# Nanobody variants against acireductone dioxygenase

The target is acireductone dioxygenase from Nitrososphaeria.

Target sequence: MDNIFDLDSMLLELNKKGNSSCSLDVLHNNSFEVGVLRLNPGQKDTQGPHSEDELYFVMEGKGLINILEKNHEIRKGSCIFVPSKTKHYFHGNKERLVVLYVFNVSKS

Starting nanobody, numbered sequentially rather than by an antibody scheme: QLQLVESGGGLVQAGGSMRLSCAASRNFDSNTSGWHRQAPGKQRELVAKIGEILTFYADSVKGRFTISRDNTKNTVYLQMNSLKVEDTAVYYCAARDLGSRKYYWGQGTQVTVSS

Predicted starting complex, target first:
Amino acid sequence: MDNIFDLDSMLLELNKKGNSSCSLDVLHNNSFEVGVLRLNPGQKDTQGPHSEDELYFVMEGKGLINILEKNHEIRKGSCIFVPSKTKHYFHGNKERLVVLYVFNVSKS
Amino acid sequence: QLQLVESGGGLVQAGGSMRLSCAASRNFDSNTSGWHRQAPGKQRELVAKIGEILTFYADSVKGRFTISRDNTKNTVYLQMNSLKVEDTAVYYCAARDLGSRKYYWGQGTQVTVSS
């Protein structure tokens, strides 16, 4: 198992999937999933509420995250906690937005 | 609405083999699919997971189980060889839809390994 992951390599793999994919799962075990979300300008973040708590780390770009119908400004260096089953989506980016994410995977 | 449907479970003698299949109700963008299992009175555990970069196996099944997928059929397989009584459990298919980022579970299929 590789313990070190390169963001550029993850983005290359994600880009091979085209506009139909905006995320790629990189690391997974019984405790959490880690991956990357990339949103190009005009690309819609279609995610719905999900059962896991989530942390986001903005690695590149700036824009907005909507959480429960409220918009929050985000930029490189922003860290965002989203509790389970909380509706949210990224938008408003005029350039590429790249976000690392960590899901807390429930064993239920 | 995405649905995952397991098939292939049943009764098998110890030392035998069984192949589980998990079919998705529609084509969806996923780079992570897997199998979990839950034995009576135990917590659900991850058995195997296949992604674009990594394939994961629980230590208890390494060398005996193989996960694979056929994207043309939207199907994930779990080949189980050298089965042991302790492999007896309900096996659940699971996958993350990358568009919605929701994690989906199948209904489960019973695998019973008799001595």
């Amino acid at each position: 198992m590789d313990n070190i992951f390169d963001l550029d390599s993850m983005l290359l793999e994600l880009n091979k999937k085209g506009n139909s994919s905006c995320s790629l799962d990189v690391l997974h075990n019984n405790s959490f999933e880690v991956g990357v979300l990339r949103l190009n300008p005009g690309q819609k973040d279609t995610q719905g509420p999900h059962s896991e708590d989530e942390l986001y780390f903005v690695m590149e770009g700036k824009g907005l995250i909507n959480i429960l119908e409220k918009n929050h400004e985000i930029r490189k260096g922003s860290c965002i906690f989203v509790p389970s089953k909380t509706k949210h989506y990224f938008h408003g980016n005029k350039e590429r937005l790249v976000v690392l994410y960590v899901f807390n995977v429930s064993k239920s | 609405q995405l649905q995952l449907v397991e098939s292939g479970g049943g009764l098998v003698q110890a030392g035998g083999s069984m192949r589980l299949s998990c079919a998705a109700s529609r084509n969806f963008d996923s780079n992570t699919s897997g199998w979990h299992r839950q034995a009576p009175g135990k917590q659900r555990e991850l058995v195997a997971k296949i992604g674009e970069i990594l394939t994961f196996y629980a230590d208890s099944v390494k060398g005996r189980f193989t996960i694979s997928r056929d994207n043309t059929k939207n199907t994930v397989y779990l080949q189980m060889n050298s089965l042991k009584v302790e492999d007896t459990a309900v096996y659940y298919c699971a996958a993350r839809d990358l568009g919605s980022r929701k994690y989906y579970w199948g209904q489960g299929t019973q695998v019973t390994v008799s001595s």

Every structure and binding effect described here is a computational prediction, not a measurement.

## Trial 1: L54S

Relative to the starting design, L54S makes the predicted interaction with the target stronger. Leucine at this CDR2 position rests against target F5. Serine instead hydrogen-bonds to the backbone of target V26 and, through both side chain and backbone, to target H28. Engaging this strand probably outweighs the loss of binder T32's packing on target D25. The variant becomes the parent, the best design so far, on which further changes are made.

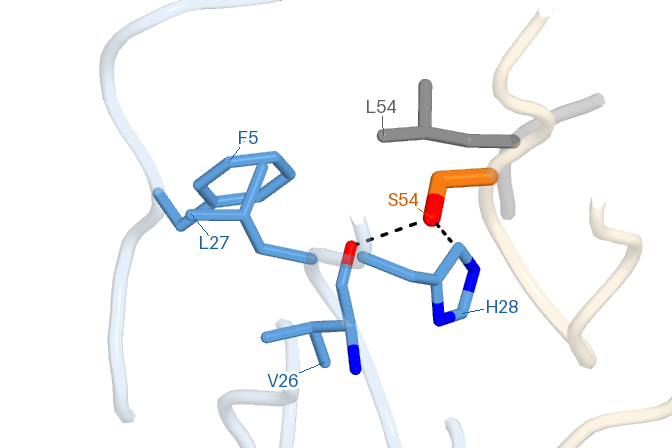
L54S beside target F5, V26, L27 and H28, with the old side chain gray, the new one orange and target residues blue. These views use one predicted model apiece and draw its polar contacts as dashes; some don't hold up in repeat predictions, and the text doesn't count them.

## Trial 2: S54F

The change is S54F, and the predicted verdict is stabilizing for binding. Phenylalanine gives up serine's hydrogen bonds but lies across target D25, V26, L27 and H28. Binder L46 and Y103 also settle against target H28, while binder K49 loses its salt bridge to target E33. A broad, flat ring appears to suit this strand better than either serine or leucine. F54 is carried forward.

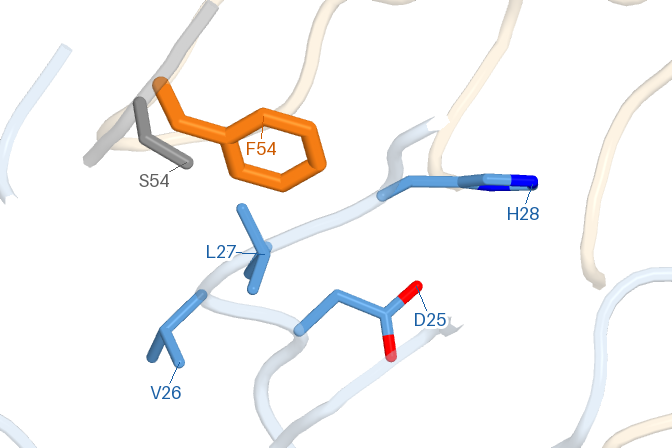
S54F with target D25, V26, L27 and H28.

## Trial 3: F56I+S100L

Compared with the parent, F56I+S100L produces much looser predicted binding. In the parent, CDR2 residue F56 covers target H28 and N29, and CDR3 residue S100 shares a backbone hydrogen bond with target G48. The variant cannot be placed reliably on the target, so its contacts are unknown. Losing the ring may matter, but neither change is tested alone. Both are dropped.

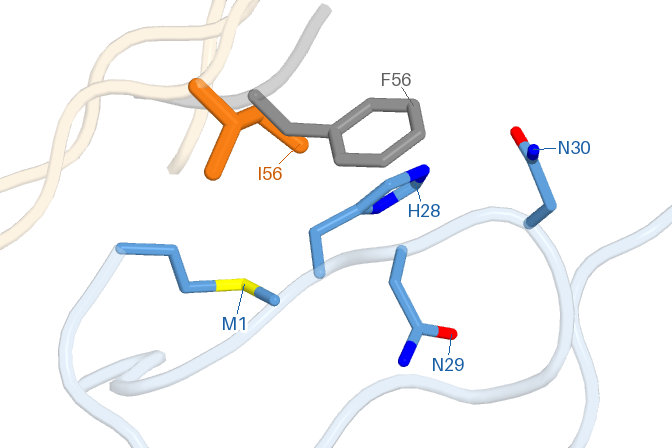
F56I with target M1, H28, N29 and N30.

## Trial 4: S30Y

According to the prediction, S30Y makes the binder much worse at holding the target. The CDR1 serine only grazes target K17, whereas tyrosine packs against it. Elsewhere, binder T32 loses its packing with target D25, as does binder L46 with target H28 and N29. The bulky ring may gain its local contact by shifting the binder off the strand. The parent keeps S30.

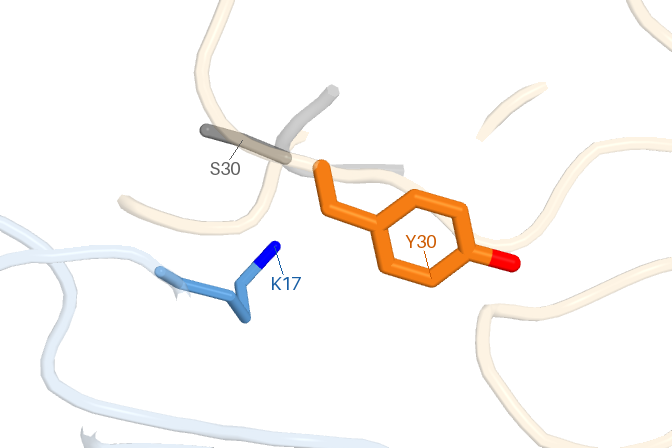
S30Y beside target K17.

## Trial 5: K49N+L98I+G99E

Relative to the parent, K49N+L98I+G99E weakens the modelled interaction. Binder position 49 in CDR2 still meets target H28, and position 98 in CDR3 stays marginal to target S23. Glutamate at 99 loses glycine's backbone hydrogen bond to target T46, and binder F54 no longer packs against target D25 or H28. These losses could explain the result, though no single change can be blamed. None is kept.

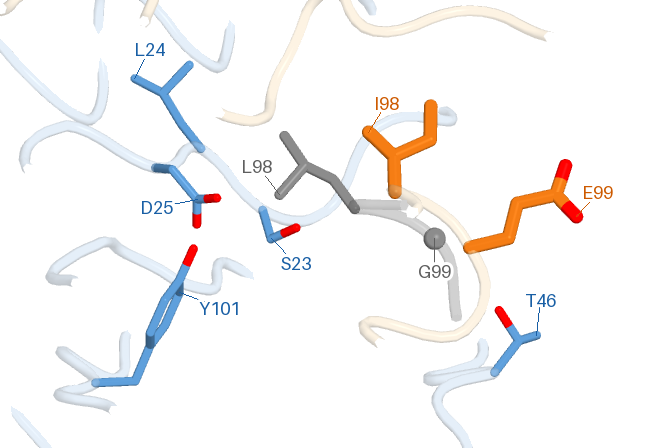
G99E and L98I with target S23, L24, D25, T46 and Y101.

## Trial 6: F54S+F56E+R96D

For F54S+F56E+R96D, the computed verdict is strongly destabilizing for binding. No dependable complex emerges. The changes remove two CDR2 rings that cover target D25 through N29, along with the CDR3 arginine that forms salt bridges to target E33 and E52. Aspartate would bring negative charge toward those glutamates, so repulsion plausibly adds to the lost packing. The parent stands.

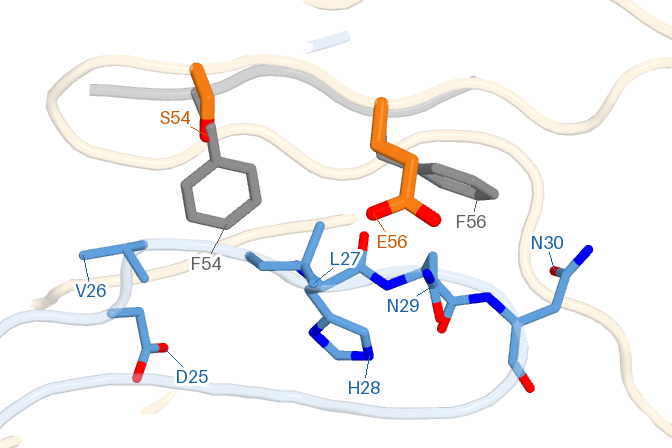
F54S and F56E, overlaid on the parent's pose, with target D25 through N30.

## Trial 7: D29W+F54E+R96N

Set against the parent, D29W+F54E+R96N produces far looser predicted binding. Binder D29 in CDR1 only brushes target K17, but F54 covers the target strand and R96 pairs with two target glutamates. The replacements at 54 and 96 supply neither the ring nor the positive charge. Those are the likelier costs, although the variant's placement is too uncertain to show new contacts. It is set aside.

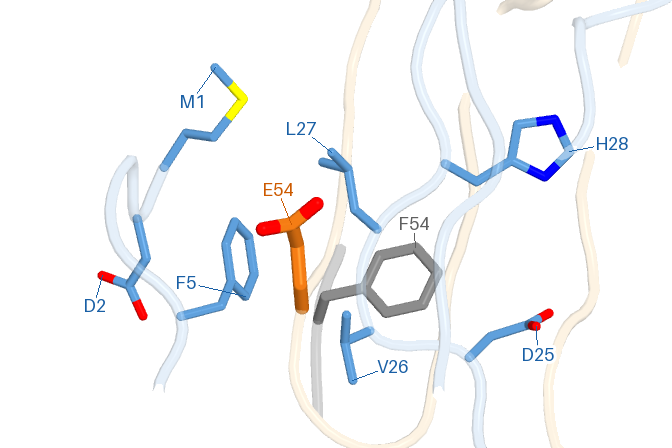
F54E, overlaid on the parent's pose, with target F5 and D25 through H28.

## Trial 8: T32I+A58H+G99R

The prediction is that T32I+A58H+G99R makes the binder better at holding the target. In CDR1, isoleucine keeps threonine's packing against target D25 without the hydrogen bond. Binder H58 in CDR2 just reaches target N30, and R99 in CDR3 skims target T46 and Q47, losing glycine's backbone bond.

These direct contacts do not explain the gain. It may be indirect, since binder L46 gains a backbone hydrogen bond to target N30 and binder E52 packs against target K17. All three changes enter the parent.

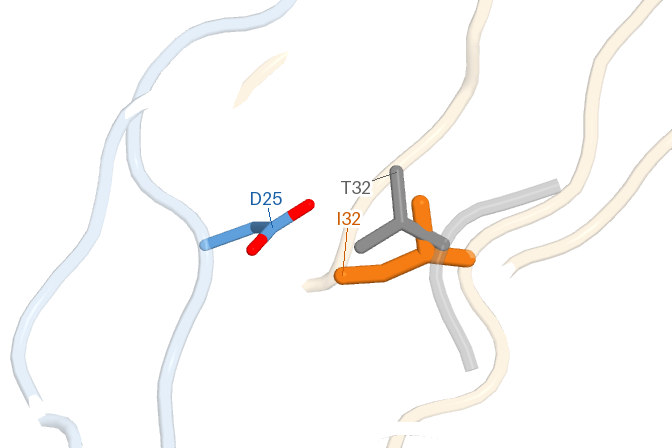
T32I beside target D25.

## Trial 9: R96T

Relative to the parent, R96T makes the predicted interaction far weaker. The CDR3 arginine bridges target E33 and E52 and leans on target F103. Threonine is short and neutral, and with it the binder has no well-defined position on the target. Because the change comes alone, it points to a need for arginine's reach, its charge or both. R96 stays.

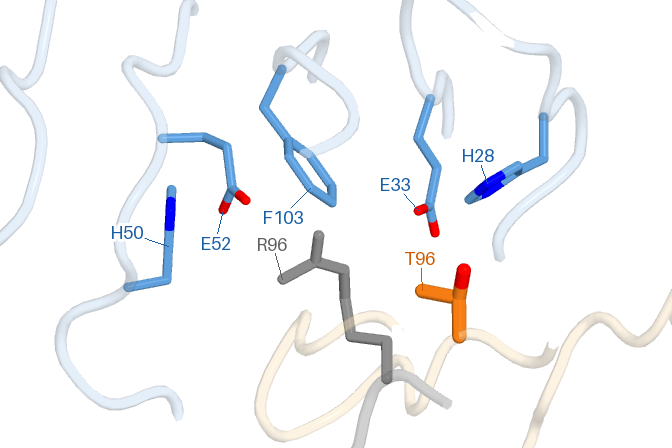
R96T with target H28, E33, H50, E52 and F103.

## Trial 10: I53L

The change is I53L, and the predicted verdict is strongly destabilizing for binding. Both side chains at this CDR2 position touch target E13 and V26. However, binder F54 loses its packing against target D25, and binder R96 its packing against target E33. Moving the side chain's branch point may disturb the loop's fit, but these modest differences do not fully explain so large a drop. The parent keeps I53.

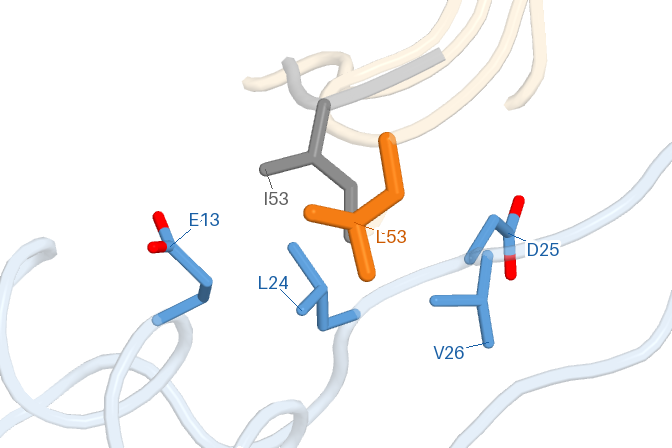
I53L with target E13, L24, D25 and V26.

## Trial 11: R96W

R96W, when compared with the parent, produces much looser computed binding. Tryptophan offers ample surface for a neighbor such as target F103, but it cannot replace the salt bridges to target E33 and E52. As with threonine, no reliable bound arrangement is found, which suggests that bulk is no substitute for a flexible, positively charged side chain. The change is dropped.

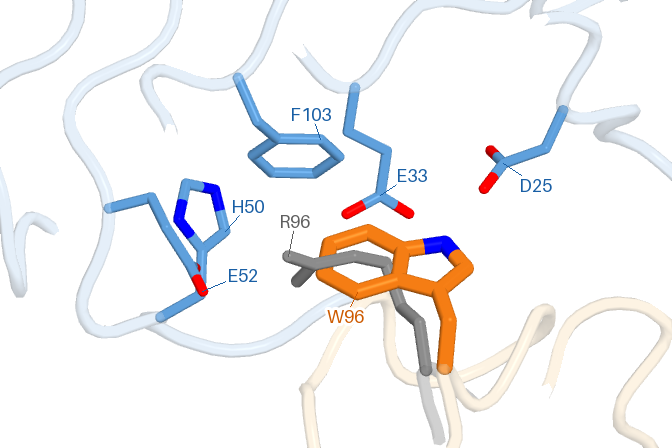
R96W, overlaid on the parent's pose, with target D25, E33, H50, E52 and F103.

## Trial 12: I32N+K49Y

According to the prediction, I32N+K49Y improves the binder's hold on the target. Asparagine in CDR1 retains only a faint contact with target D25, while tyrosine in CDR2 packs against target H28 as lysine did. Further away, binder K102 gains contacts with target G48 and P49. An aromatic ring may suit the histidine, and the added CDR3 packing may help, but the two changes cannot be credited separately. Both are carried forward.

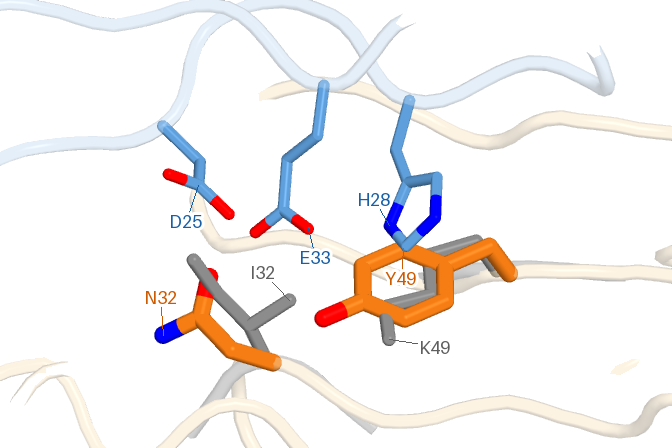
K49Y and I32N with target D25, H28 and E33.

## Trial 13: F54S+R101K+Y103V

Relative to the parent, F54S+R101K+Y103V makes the modelled interaction much weaker. Serine at 54 replaces broad strand packing with a hydrogen bond to the backbone of target V26. In CDR3, lysine at 101 bonds to target S23 but loses arginine's salt bridge to target E54 and its hydrogen bonds to target Q47 and Y56. Valine at 103 gives up the contact with target H28.

Keeping the charge at 101 does not preserve its network here, though any of the three changes could contribute to the drop. None is kept.

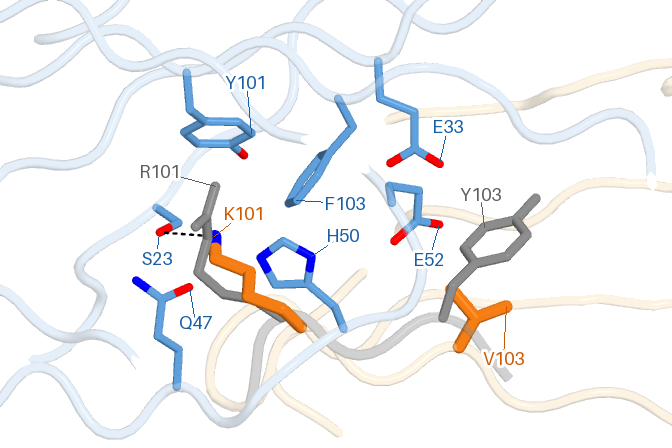
R101K and Y103V with target S23, E33, Q47, E52, Y101 and F103.

## Trial 14: S100L+Y103Q

For S100L+Y103Q, the computed verdict is destabilizing for binding. Both changes lie in CDR3. Leucine loses serine's backbone hydrogen bond with target G48, and glutamine finds no lasting partner where tyrosine met target H28. Binder R101 also loses its hydrogen bond to target Q47. The loop seems to sit differently, and gains such as a bond from binder Y49 to target H28 apparently do not compensate. The parent is unchanged.

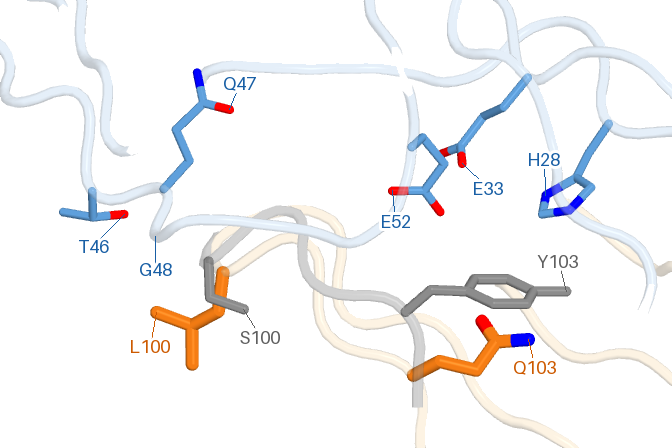
S100L and Y103Q with target H28, E33, T46, Q47, G48 and E52.

## Trial 15: R101W

R101W is predicted to leave the binder far worse at holding the target. Tryptophan in this CDR3 position packs widely, against target S23, Q47, H50, Y101 and F103. It makes none of arginine's polar links to target Q47, E54 and Y56, and binder K102 comes away from target G48 and P49. This pocket appears to need its polar groups matched as well as its space filled. R101 stays.

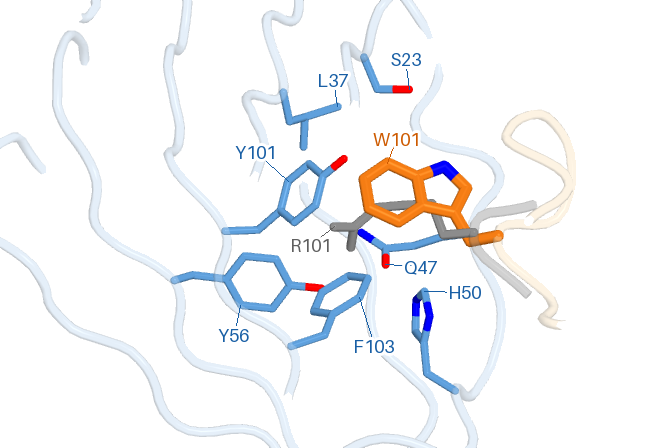
R101W with target S23, L37, Q47, H50, Y56, Y101 and F103.

## Trial 16: Y49W+F56Y+S100K

Relative to the parent, Y49W+F56Y+S100K makes the predicted interaction weaker. Locally, little is lost: binder W49 adds a hydrogen bond to target H28, binder Y56 still covers target H28 and N29, and binder K100 keeps the backbone bond with target G48. The cost may lie at binder R101, which trades its bond to target Q47 and salt bridge to target E54 for new interactions with target H50 and Y101. Which change causes this is unclear, and all are dropped.

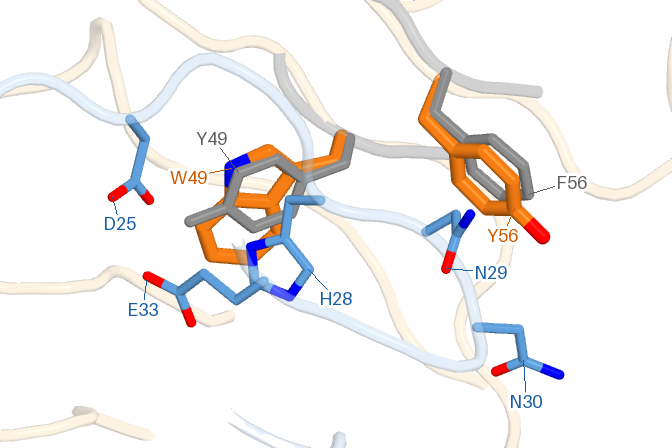
F56Y and Y49W with target D25, H28, N29, N30 and E33.

## Trial 17: R96F+R101Y

The change is R96F+R101Y, and the predicted verdict is strongly destabilizing for binding. Replacing both CDR3 arginines with neutral rings removes the charges that pair with target E33, E52 and E54. The modelled complex is too uncertain to interpret, but the outcome agrees with the single tryptophan replacements at each position. The parent keeps both arginines.

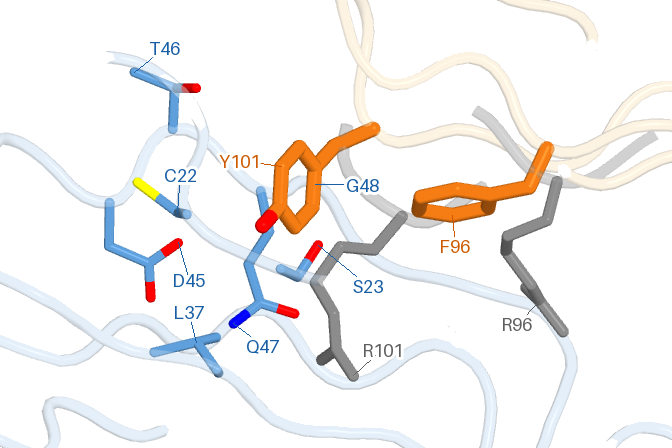
R101Y and R96F, overlaid on the parent's pose, with target S23, L37 and D45 through G48.

## Trial 18: N32E+F56V+Y103R

Compared with the parent, N32E+F56V+Y103R produces looser predicted binding. Glutamate in CDR1 bonds to the backbone of target D25 but sits close to the negative charges of target D25 and E33. Valine at 56 hardly reaches target H28, where phenylalanine covered both H28 and N29. Arginine at 103 gains a salt bridge to target E33, while binder E52 loses one to target K17. Repulsion and lost contacts probably outweigh the new pairing, and the variant is not kept.

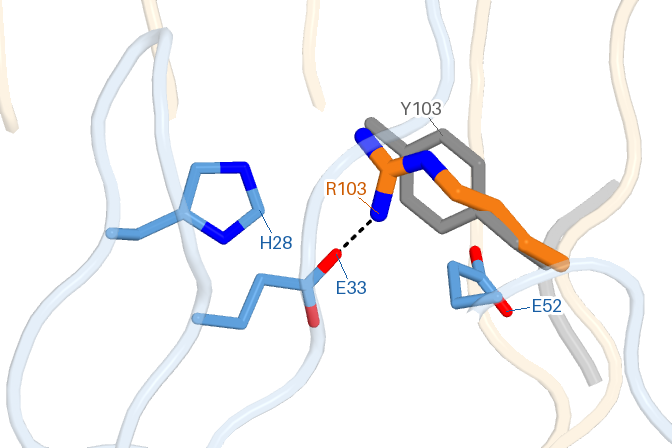
Y103R with target H28, E33 and E52.

## The best design

The best design is the variant from trial 12, with far stronger predicted binding than the start. It differs from the start by T32N+K49Y+L54F+A58H+G99R, and its interface is modelled with confidence.

Final sequence: QLQLVESGGGLVQAGGSMRLSCAASRNFDSNNSGWHRQAPGKQRELVAYIGEIFTFYHDSVKGRFTISRDNTKNTVYLQMNSLKVEDTAVYYCAARDLRSRKYYWGQGTQVTVSS

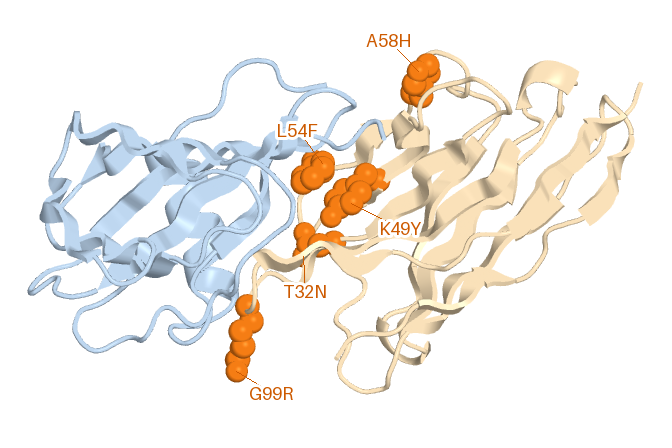
The whole final complex, with the target pale blue, the binder pale orange and the side chains that differ from the start as orange spheres.

## What this target wants from a binder

The predictions most clearly favor two arginines in CDR3. Binder R96 pairs with target E33 and E52. Binder R101 pairs with target E54, hydrogen-bonds to target Q47 and Y56, and lies against target Y101 and F103. Every variant that replaces either arginine fares much worse. Nearby, binder L98 and S100 make backbone hydrogen bonds to target S23 and G48, and binder K102 rests on target G48 and P49.

Along target D25 through N29, the predictions favor aromatic surface. At binder position 54, phenylalanine ranks above serine, which ranks above leucine. Binder Y49, F56 and Y103 join framework residue L46 around target H28, although the evidence for those three rings comes only from combined changes. On the target's helix, binder E52 pairs with K17, and binder position 53, beside target E13, prefers isoleucine to leucine.

The predictions disfavor trading either arginine for a ring or a short side chain, and placing tyrosine at binder position 30. Less certainly, they disfavor new acidic residues at binder positions 32, 54, 56 and 99 and larger residues at 100, all tried only alongside other changes. A new local contact is not expected to help if it costs the strand packing or the arginines' polar network.